# A minibinder against a porin family protein, one substitution after another

A leucine on one of the target's strands lay where two helices of the binder met its surface. The target was a porin family protein from Gammaproteobacteria, and the binder was a minibinder of 73 residues. Every structure and binding outcome here was computed, and none was measured.

Target sequence: MAKIKCISVLLLVLTCPFNSFSKQKIAVFLGSPMSGLQYQQDDLRFSLGLKDFGIAFDQTFSVAALLEKPKLAPLYVYLGAQLVDHHKHKVAVRSGIGFQQPFEQIILYAELGPSLYVVEDVDIKLEASLGIKIDF

Starting binder sequence: SLLDYLEKLVDEALKEAENIEDEELREIAKDTLRNLKKFIQIAKKDDPSEEDVAIMGIALTAASDGISRINNN

Computed backbone of the complex, before any changes:
Amino acid sequence: MAKIKCISVLLLVLTCPFNSFSKQKIAVFLGSPMSGLQYQQDDLRFSLGLKDFGIAFDQTFSVAALLEKPKLAPLYVYLGAQLVDHHKHKVAVRSGIGFQQPFEQIILYAELGPSLYVVEDVDIKLEASLGIKIDF
Amino acid sequence: SLLDYLEKLVDEALKEAENIEDEELREIAKDTLRNLKKFIQIAKKDDPSEEDVAIMGIALTAASDGISRINNN
Repeated sequence: MAKIKCISVLLLVLTCPFNSFSKQKIAVFLGSPMSGLQYQQDDLRFSLGLKDFGIAFDQTFSVAALLEKPKLAPLYVYLGAQLVDHHKHKVAVRSGIGFQQPFEQIILYAELGPSLYVVEDVDIKLEASLGIKIDF
Repeated sequence: SLLDYLEKLVDEALKEAENIEDEELREIAKDTLRNLKKFIQIAKKDDPSEEDVAIMGIALTAASDGISRINNN
């Protein structure tokens, strides 16, 4: 019962307003430290890990805008925080570079970057994910 | 530049990857690092073509797959 109510609340949040002036994306991804689902509205991104369980919050930044090089439009950087239900590596600041390629209604993407783990011991791990996202 | 420094670090990591005892892990690490190097080399260009950007995407995807495999192994 509690899981169903939590899932319902999450779905309500994800189905919140149809704003034709905002960019919204839903994604599925595989990677480390987790694989799962993502939701992005404009430059703010939320991830829910289903295998290994976790959550993440990121802000994304256009590389083309940062470097003033429009041809780099497929590239972005991300910076955020994550919580993962792992024995060792539980809480991190995450960052990295991503590449996204639109293909009709879907966007293929790959991400790679360092995460700084700060609970128990300080550790830096290089982490990555691959996924598909859909604009709506 | 930062990109020149990062390429140098990748080159040093490639040399260290030759010392990995496990053959399968060694080849995954080398392929990952080669793809990172390709990505960096193109990123250093002043005026990358559409083909250059596509190659960057392929390289980042392959490197991401490699890192995920190393971390999940």

That leucine, target L112, touched binder L36 on helix 2 and binder L60 and I67 on helix 3. Helix 3 also made hydrogen bonds to the target's strands, while a binder loop formed a salt bridge with target K71. Each trial altered the current lead, meaning the best design so far, which at first was the starting design.

## Trial 1: A63F

Binder A63, on helix 3, only grazed target L112. The A63F variant was predicted to be a far worse binder than the current lead. It could not be placed reliably on the target, perhaps because a phenyl ring needed much more room than a methyl group.

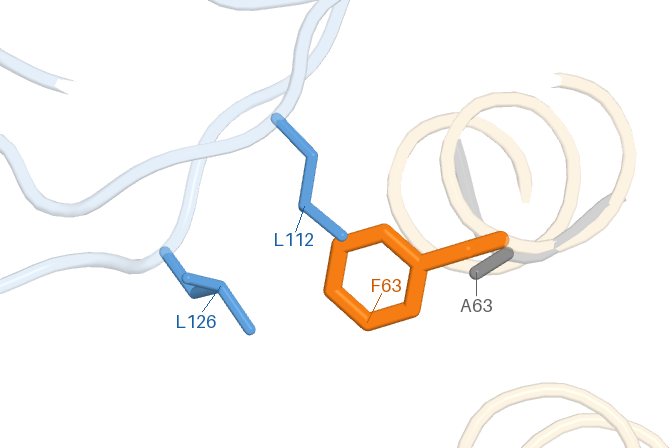
A63F laid onto the lead's pose near target L112 and L126, with the old side chain gray, the new one orange and target residues blue. In every panel, a dashed line is a polar contact in that particular model; the text follows the consensus of the predictions, so the two can differ.

## Trial 2: P48D

Binder P48 sat in a loop, lightly touching target K71 and L72. With P48D, predicted affinity was far lower, and no dependable binding arrangement emerged. An acid near a lysine might have looked attractive, but proline restricts the backbone and may have held this loop in shape.

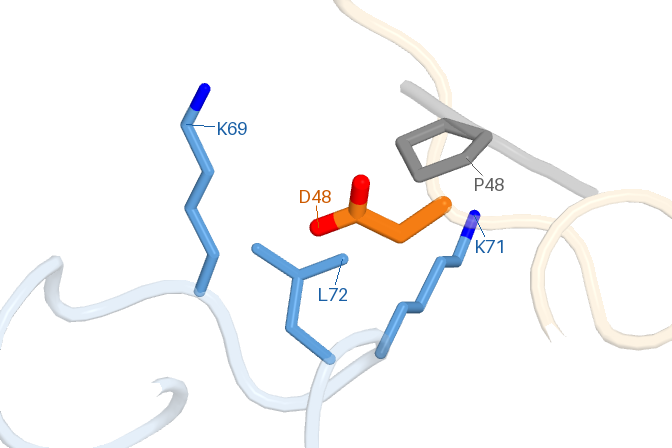
P48D laid onto the lead's pose, with target K69, K71 and L72.

## Trial 3: L60K + A63L

On binder helix 3, L60 rested against target G98, F99 and L112, while A63 brushed target L112. Built into the current lead, L60K + A63L greatly loosened predicted binding and left the pose uncertain. Burying a charge and crowding the alanine's position were both plausible causes, which this trial could not separate.

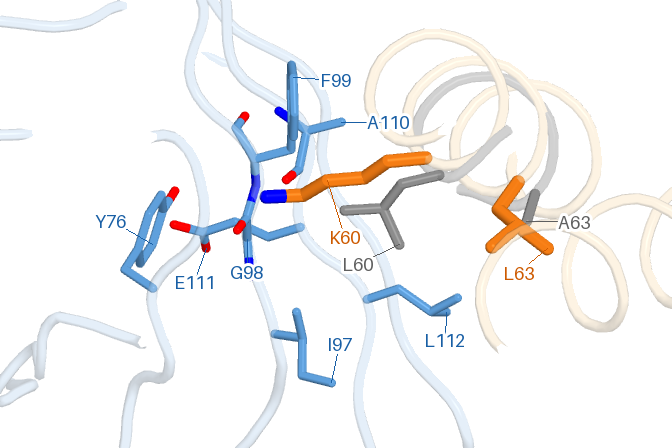
L60K + A63L laid onto the lead's pose, with target residues including G98, F99 and L112.

## Trial 4: S64H

Binder S64, on helix 3, hydrogen-bonded to the backbone of target E111. The S64H variant was predicted to bind far more weakly, with no trustworthy pose. Histidine can also form hydrogen bonds, but its ring probably could not fit where a small hydroxyl had approached the strand.

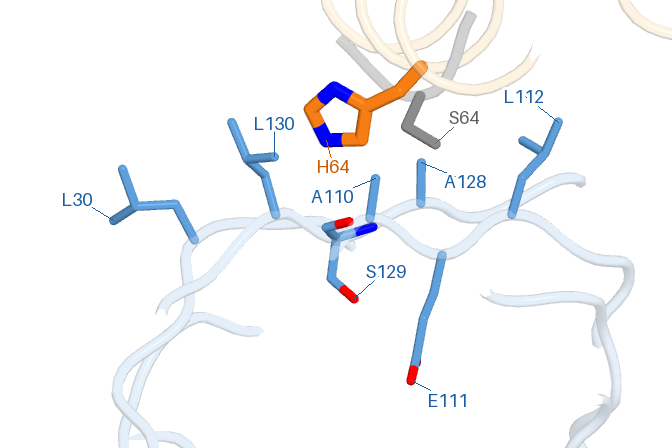
S64H with target residues including E111, L112 and L130.

## Trial 5: I67W

Binder I67, on helix 3, nestled among target L112, L126, E127 and A128. I67W sharply reduced modelled binding relative to the current lead. The new contacts could not be established, but tryptophan was probably too bulky for a space bounded by relatively rigid strands.

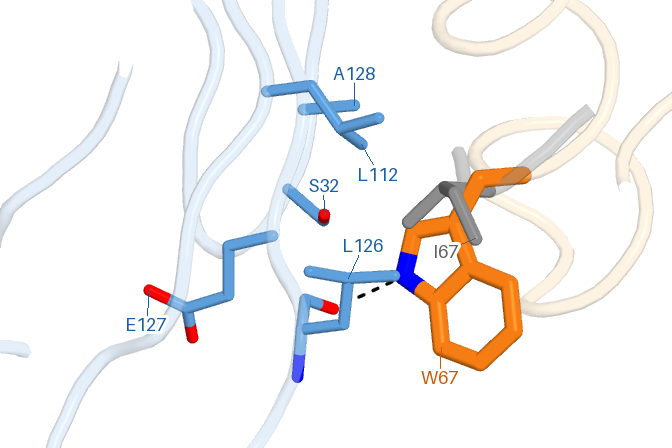
I67W with target S32, L112, L126, E127 and A128.

## Trial 6: D47E

Binder D47 formed the loop's salt bridge with target K71. The D47E variant was predicted to bind about as tightly as the current lead and was not carried forward. E47 kept the negative charge but made no lasting target contact, which suggested that the bridge contributed little, as is common for ion pairs exposed to water.

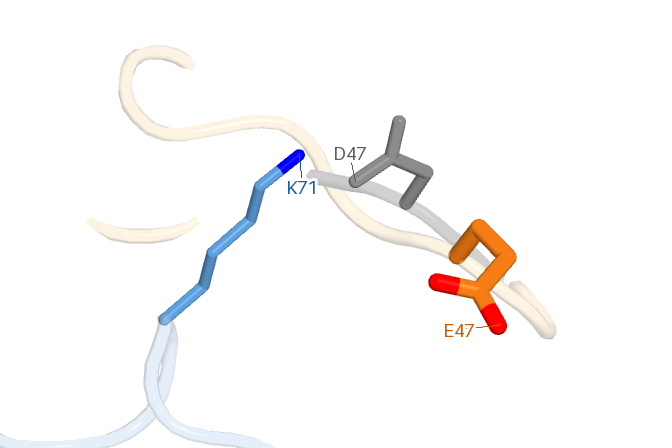
D47E beside target K71.

## Trial 7: D47E + L60F

Binder D47 paired with target K71, and binder L60 lay against target G98, F99 and L112. The D47E + L60F variant was a far worse binder in the predictions, without a reliable placement. Since D47E alone had changed little, suspicion fell on L60F, whose rigid ring may have fitted poorly, although it was not tested alone.

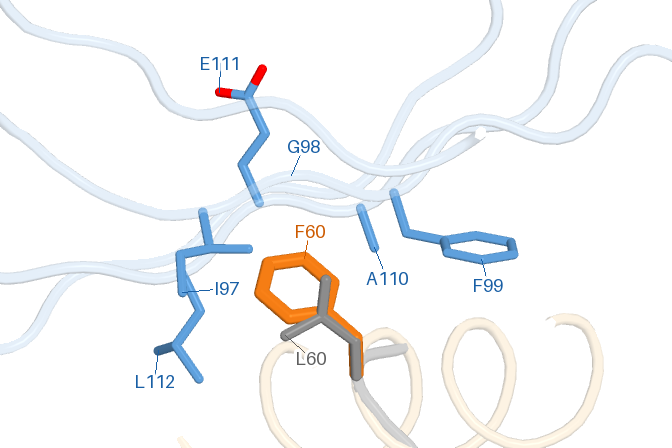
L60F laid onto the lead's pose, with target residues including G98, F99 and L112.

## Trial 8: S64T + N71V

Binder S64 hydrogen-bonded to the backbone of target E111. Farther along helix 3, N71 hydrogen-bonded to target S32 and the backbone of target L126. Predicted affinity for S64T + N71V was far lower, and its pose was unresolved. Threonine added a methyl beside the hydroxyl, while valine removed a hydrogen-bonding amide, and either could have been responsible.

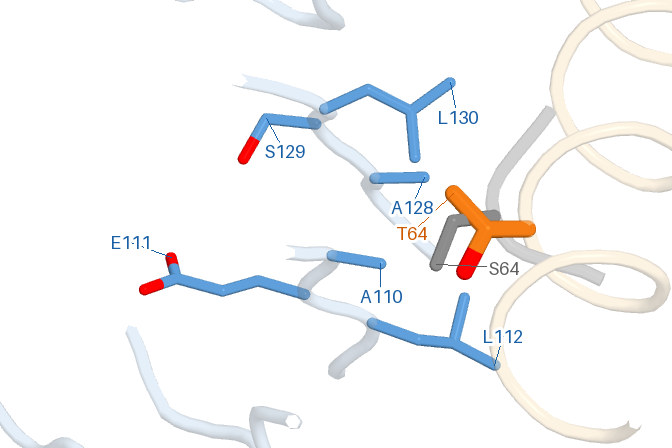
S64T with target residues including E111, A128 and L130.

## Trial 9: N71E

The amide of binder N71, which bonded to target S32 and L126, was exchanged for a longer, acidic side chain. N71E loosened predicted binding, and no clear pose was obtained. Asparagine can both donate and accept hydrogen bonds, whereas a carboxylate only accepts, so a needed donor may have been lost.

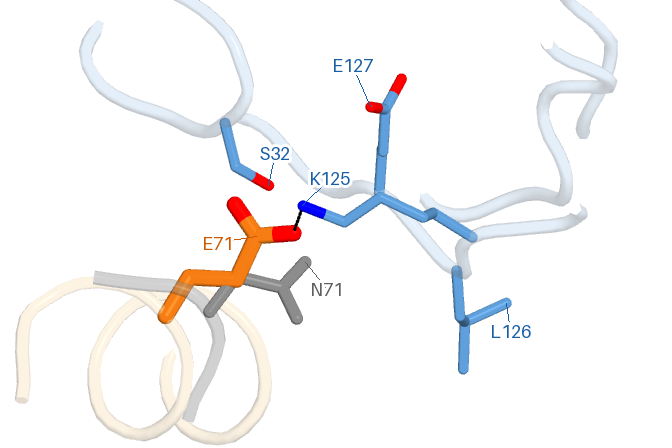
N71E with target S32, K125, L126 and E127.

## Trial 10: L36S

Binder L36 reached from helix 2 to lean on target L112. All told, the L36S variant was expected to bind more weakly than the current lead. Its placement was uncertain, but a short, polar serine probably covered the target's leucine poorly and may also have weakened packing within the binder.

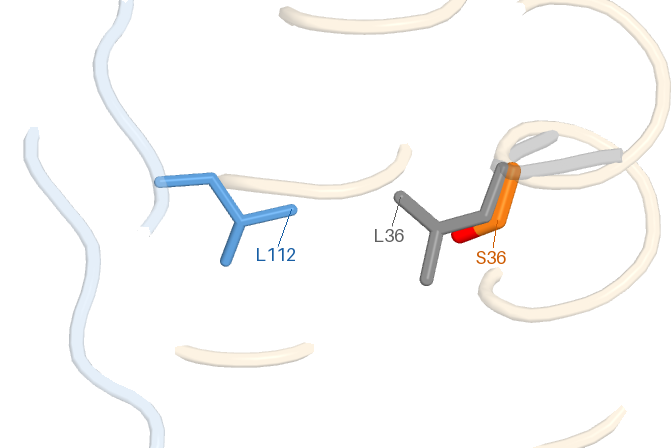
L36S beside target L112.

## Trial 11: I67V + N71V

Binder I67 contacted target L112 and L126 through A128, while binder N71 hydrogen-bonded to target S32 and L126. Together, I67V + N71V greatly reduced computed binding and gave no credible pose. One substitution trimmed a hydrophobic side chain and the other removed a polar group, so this trial alone could not assign the loss.

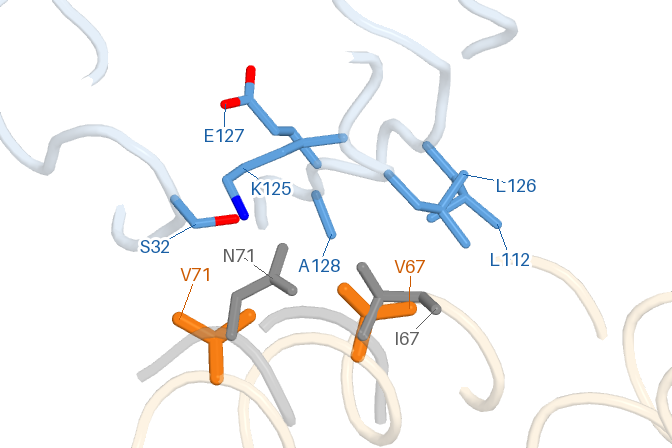
I67V + N71V with target residues including S32, L112, L126 and A128.

## Trial 12: A63L

Binder A63, in glancing contact with target L112, became leucine with no accompanying substitution. The variant was predicted to bind far less tightly than the current lead and lacked a settled pose. As with phenylalanine, crowding was the likely reason: a light contact need not mean spare room. Because A63L sufficed for a large loss, trial 3 gave no separate verdict on L60K.

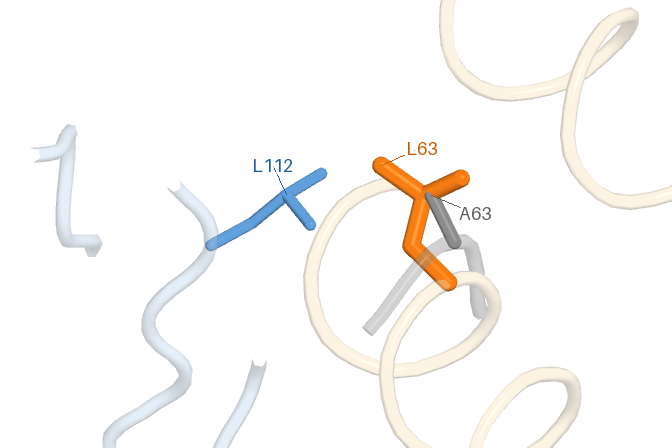
A63L laid onto the lead's pose, beside target L112.

## Trial 13: L60V

Binder L60, which covered target G98, F99 and L112, was shortened to valine. L60V made a far worse predicted binder, whose contacts could not be assigned. Valine probably fell short of the strand surface, and it also favors helices less. Taken with the L60F variant, this suggested that hydrophobicity needed the proper length and shape here.

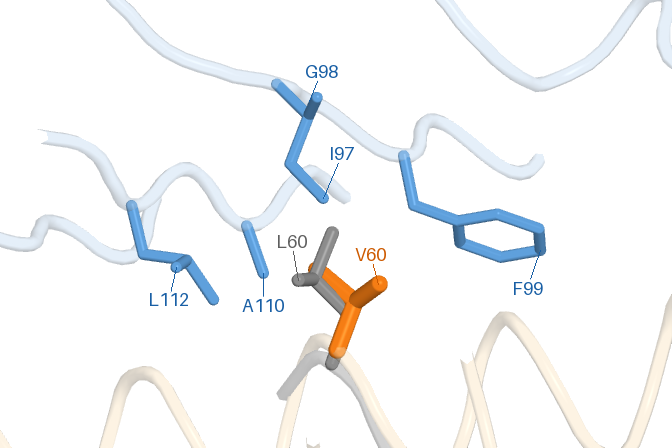
L60V with target I97, G98, F99, A110 and L112.

## Trial 14: V53W

Binder V53, on helix 3, sat against P74 in a target loop. Computed affinity for V53W was far lower than for the current lead, with no convincing placement. Aromatic rings often stack well on proline, but here the indole may have pushed the helix away from the loop.

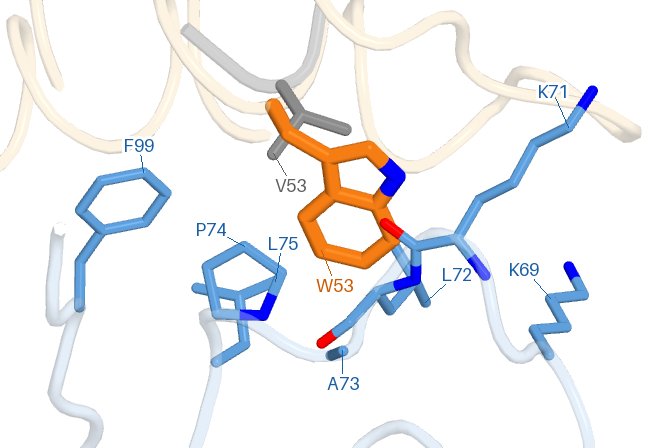
V53W laid onto the lead's pose, with target residues including L72, P74 and L75.

## Trial 15: I67V

Binder I67, lying against target L112, L126, E127 and A128, was shortened by one carbon. The I67V variant was predicted to bind more strongly and became the current lead. V67 kept the same partners, while binder L36 lost its close packing against target L112. These contacts did not explain the gain, though a tight space would fit both this result and that of I67W. In hindsight, N71V was the likely source of the loss in trial 11.

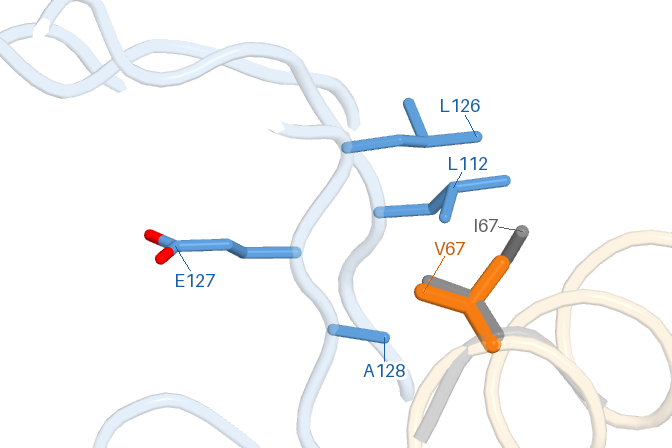
I67V with target L112, L126, E127 and A128.

## Trial 16: D46E + S68A

Binder D46, in the loop, made a backbone hydrogen bond to target K69, and binder S68, on helix 3, skimmed target G31, S32 and A128. D46E + S68A improved modelled binding, and both joined I67V in the current lead. E46 kept the backbone bond and A68 kept the light contacts, leaving the gain without an evident interface cause. Alanine's preference for helices may have helped, but neither substitution was tested alone.

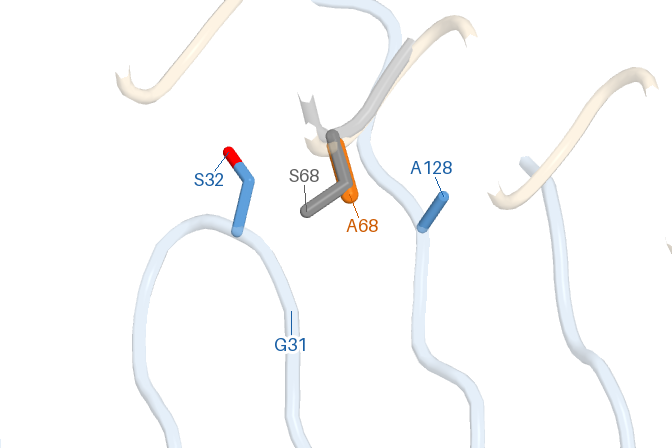
S68A with target G31, S32 and A128.

## Trial 17: L36I

In the current lead, binder L36 made only faint contact with target L112. Introducing L36I tightened predicted binding, and the substitution was kept. I36 packed against target L112, restoring the contact that had faded with I67V. Isoleucine branches closer to the backbone than leucine, which probably positioned its hydrophobic surface better, whereas serine had offered almost none.

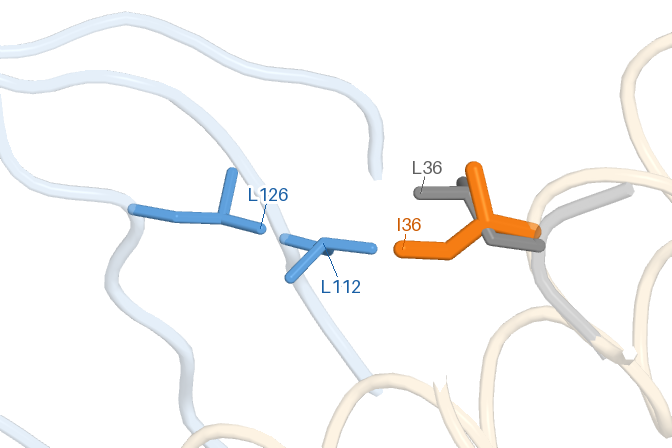
L36I with target L112 and L126.

## What this target wants from a binder

The best design of the series carried L36I + D46E + I67V + S68A. It was predicted to bind far better than the starting design, and its interface was modelled with confidence.

Final binder sequence: SLLDYLEKLVDEALKEAENIEDEELREIAKDTLRNIKKFIQIAKKEDPSEEDVAIMGIALTAASDGVARINNN

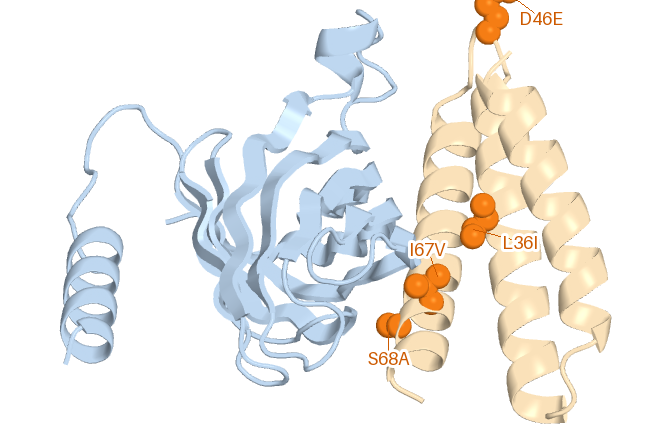
The whole final complex, with the target pale blue, the binder pale orange and side chains that differ from the start as orange spheres.

The predictions favored moderately sized aliphatic side chains around target L112: isoleucine at binder position 36, leucine at 60 and valine at 67, with a small alanine at 63. Binder L60 also covered target I97 through F99. The nonpolar surface continued with binder F39 on target L75 and I97, binder M56 on target L75, and binder V53 on target P74. Binder T61, D65 and A68 added packing against target A110, L130 and G31, respectively.

Short polar side chains were favored where helix 3 met the target's backbone. Binder S64 bonded to target E111 and binder N71 to target L126 as well as S32, while binder N72 added a bond to the backbone of target G31. In the binder loop, proline was preferred to aspartate at 48, E46 made a backbone bond to target K69, and either acid served at 47.

The predictions argued against large side chains at binder positions 53, 63, 64 and 67, against serine at 36, and against the tested replacements of L60 and N71. Overall, they favored a close fit of compact hydrophobic side chains, with the serine and asparagine hydrogen bonds preserved.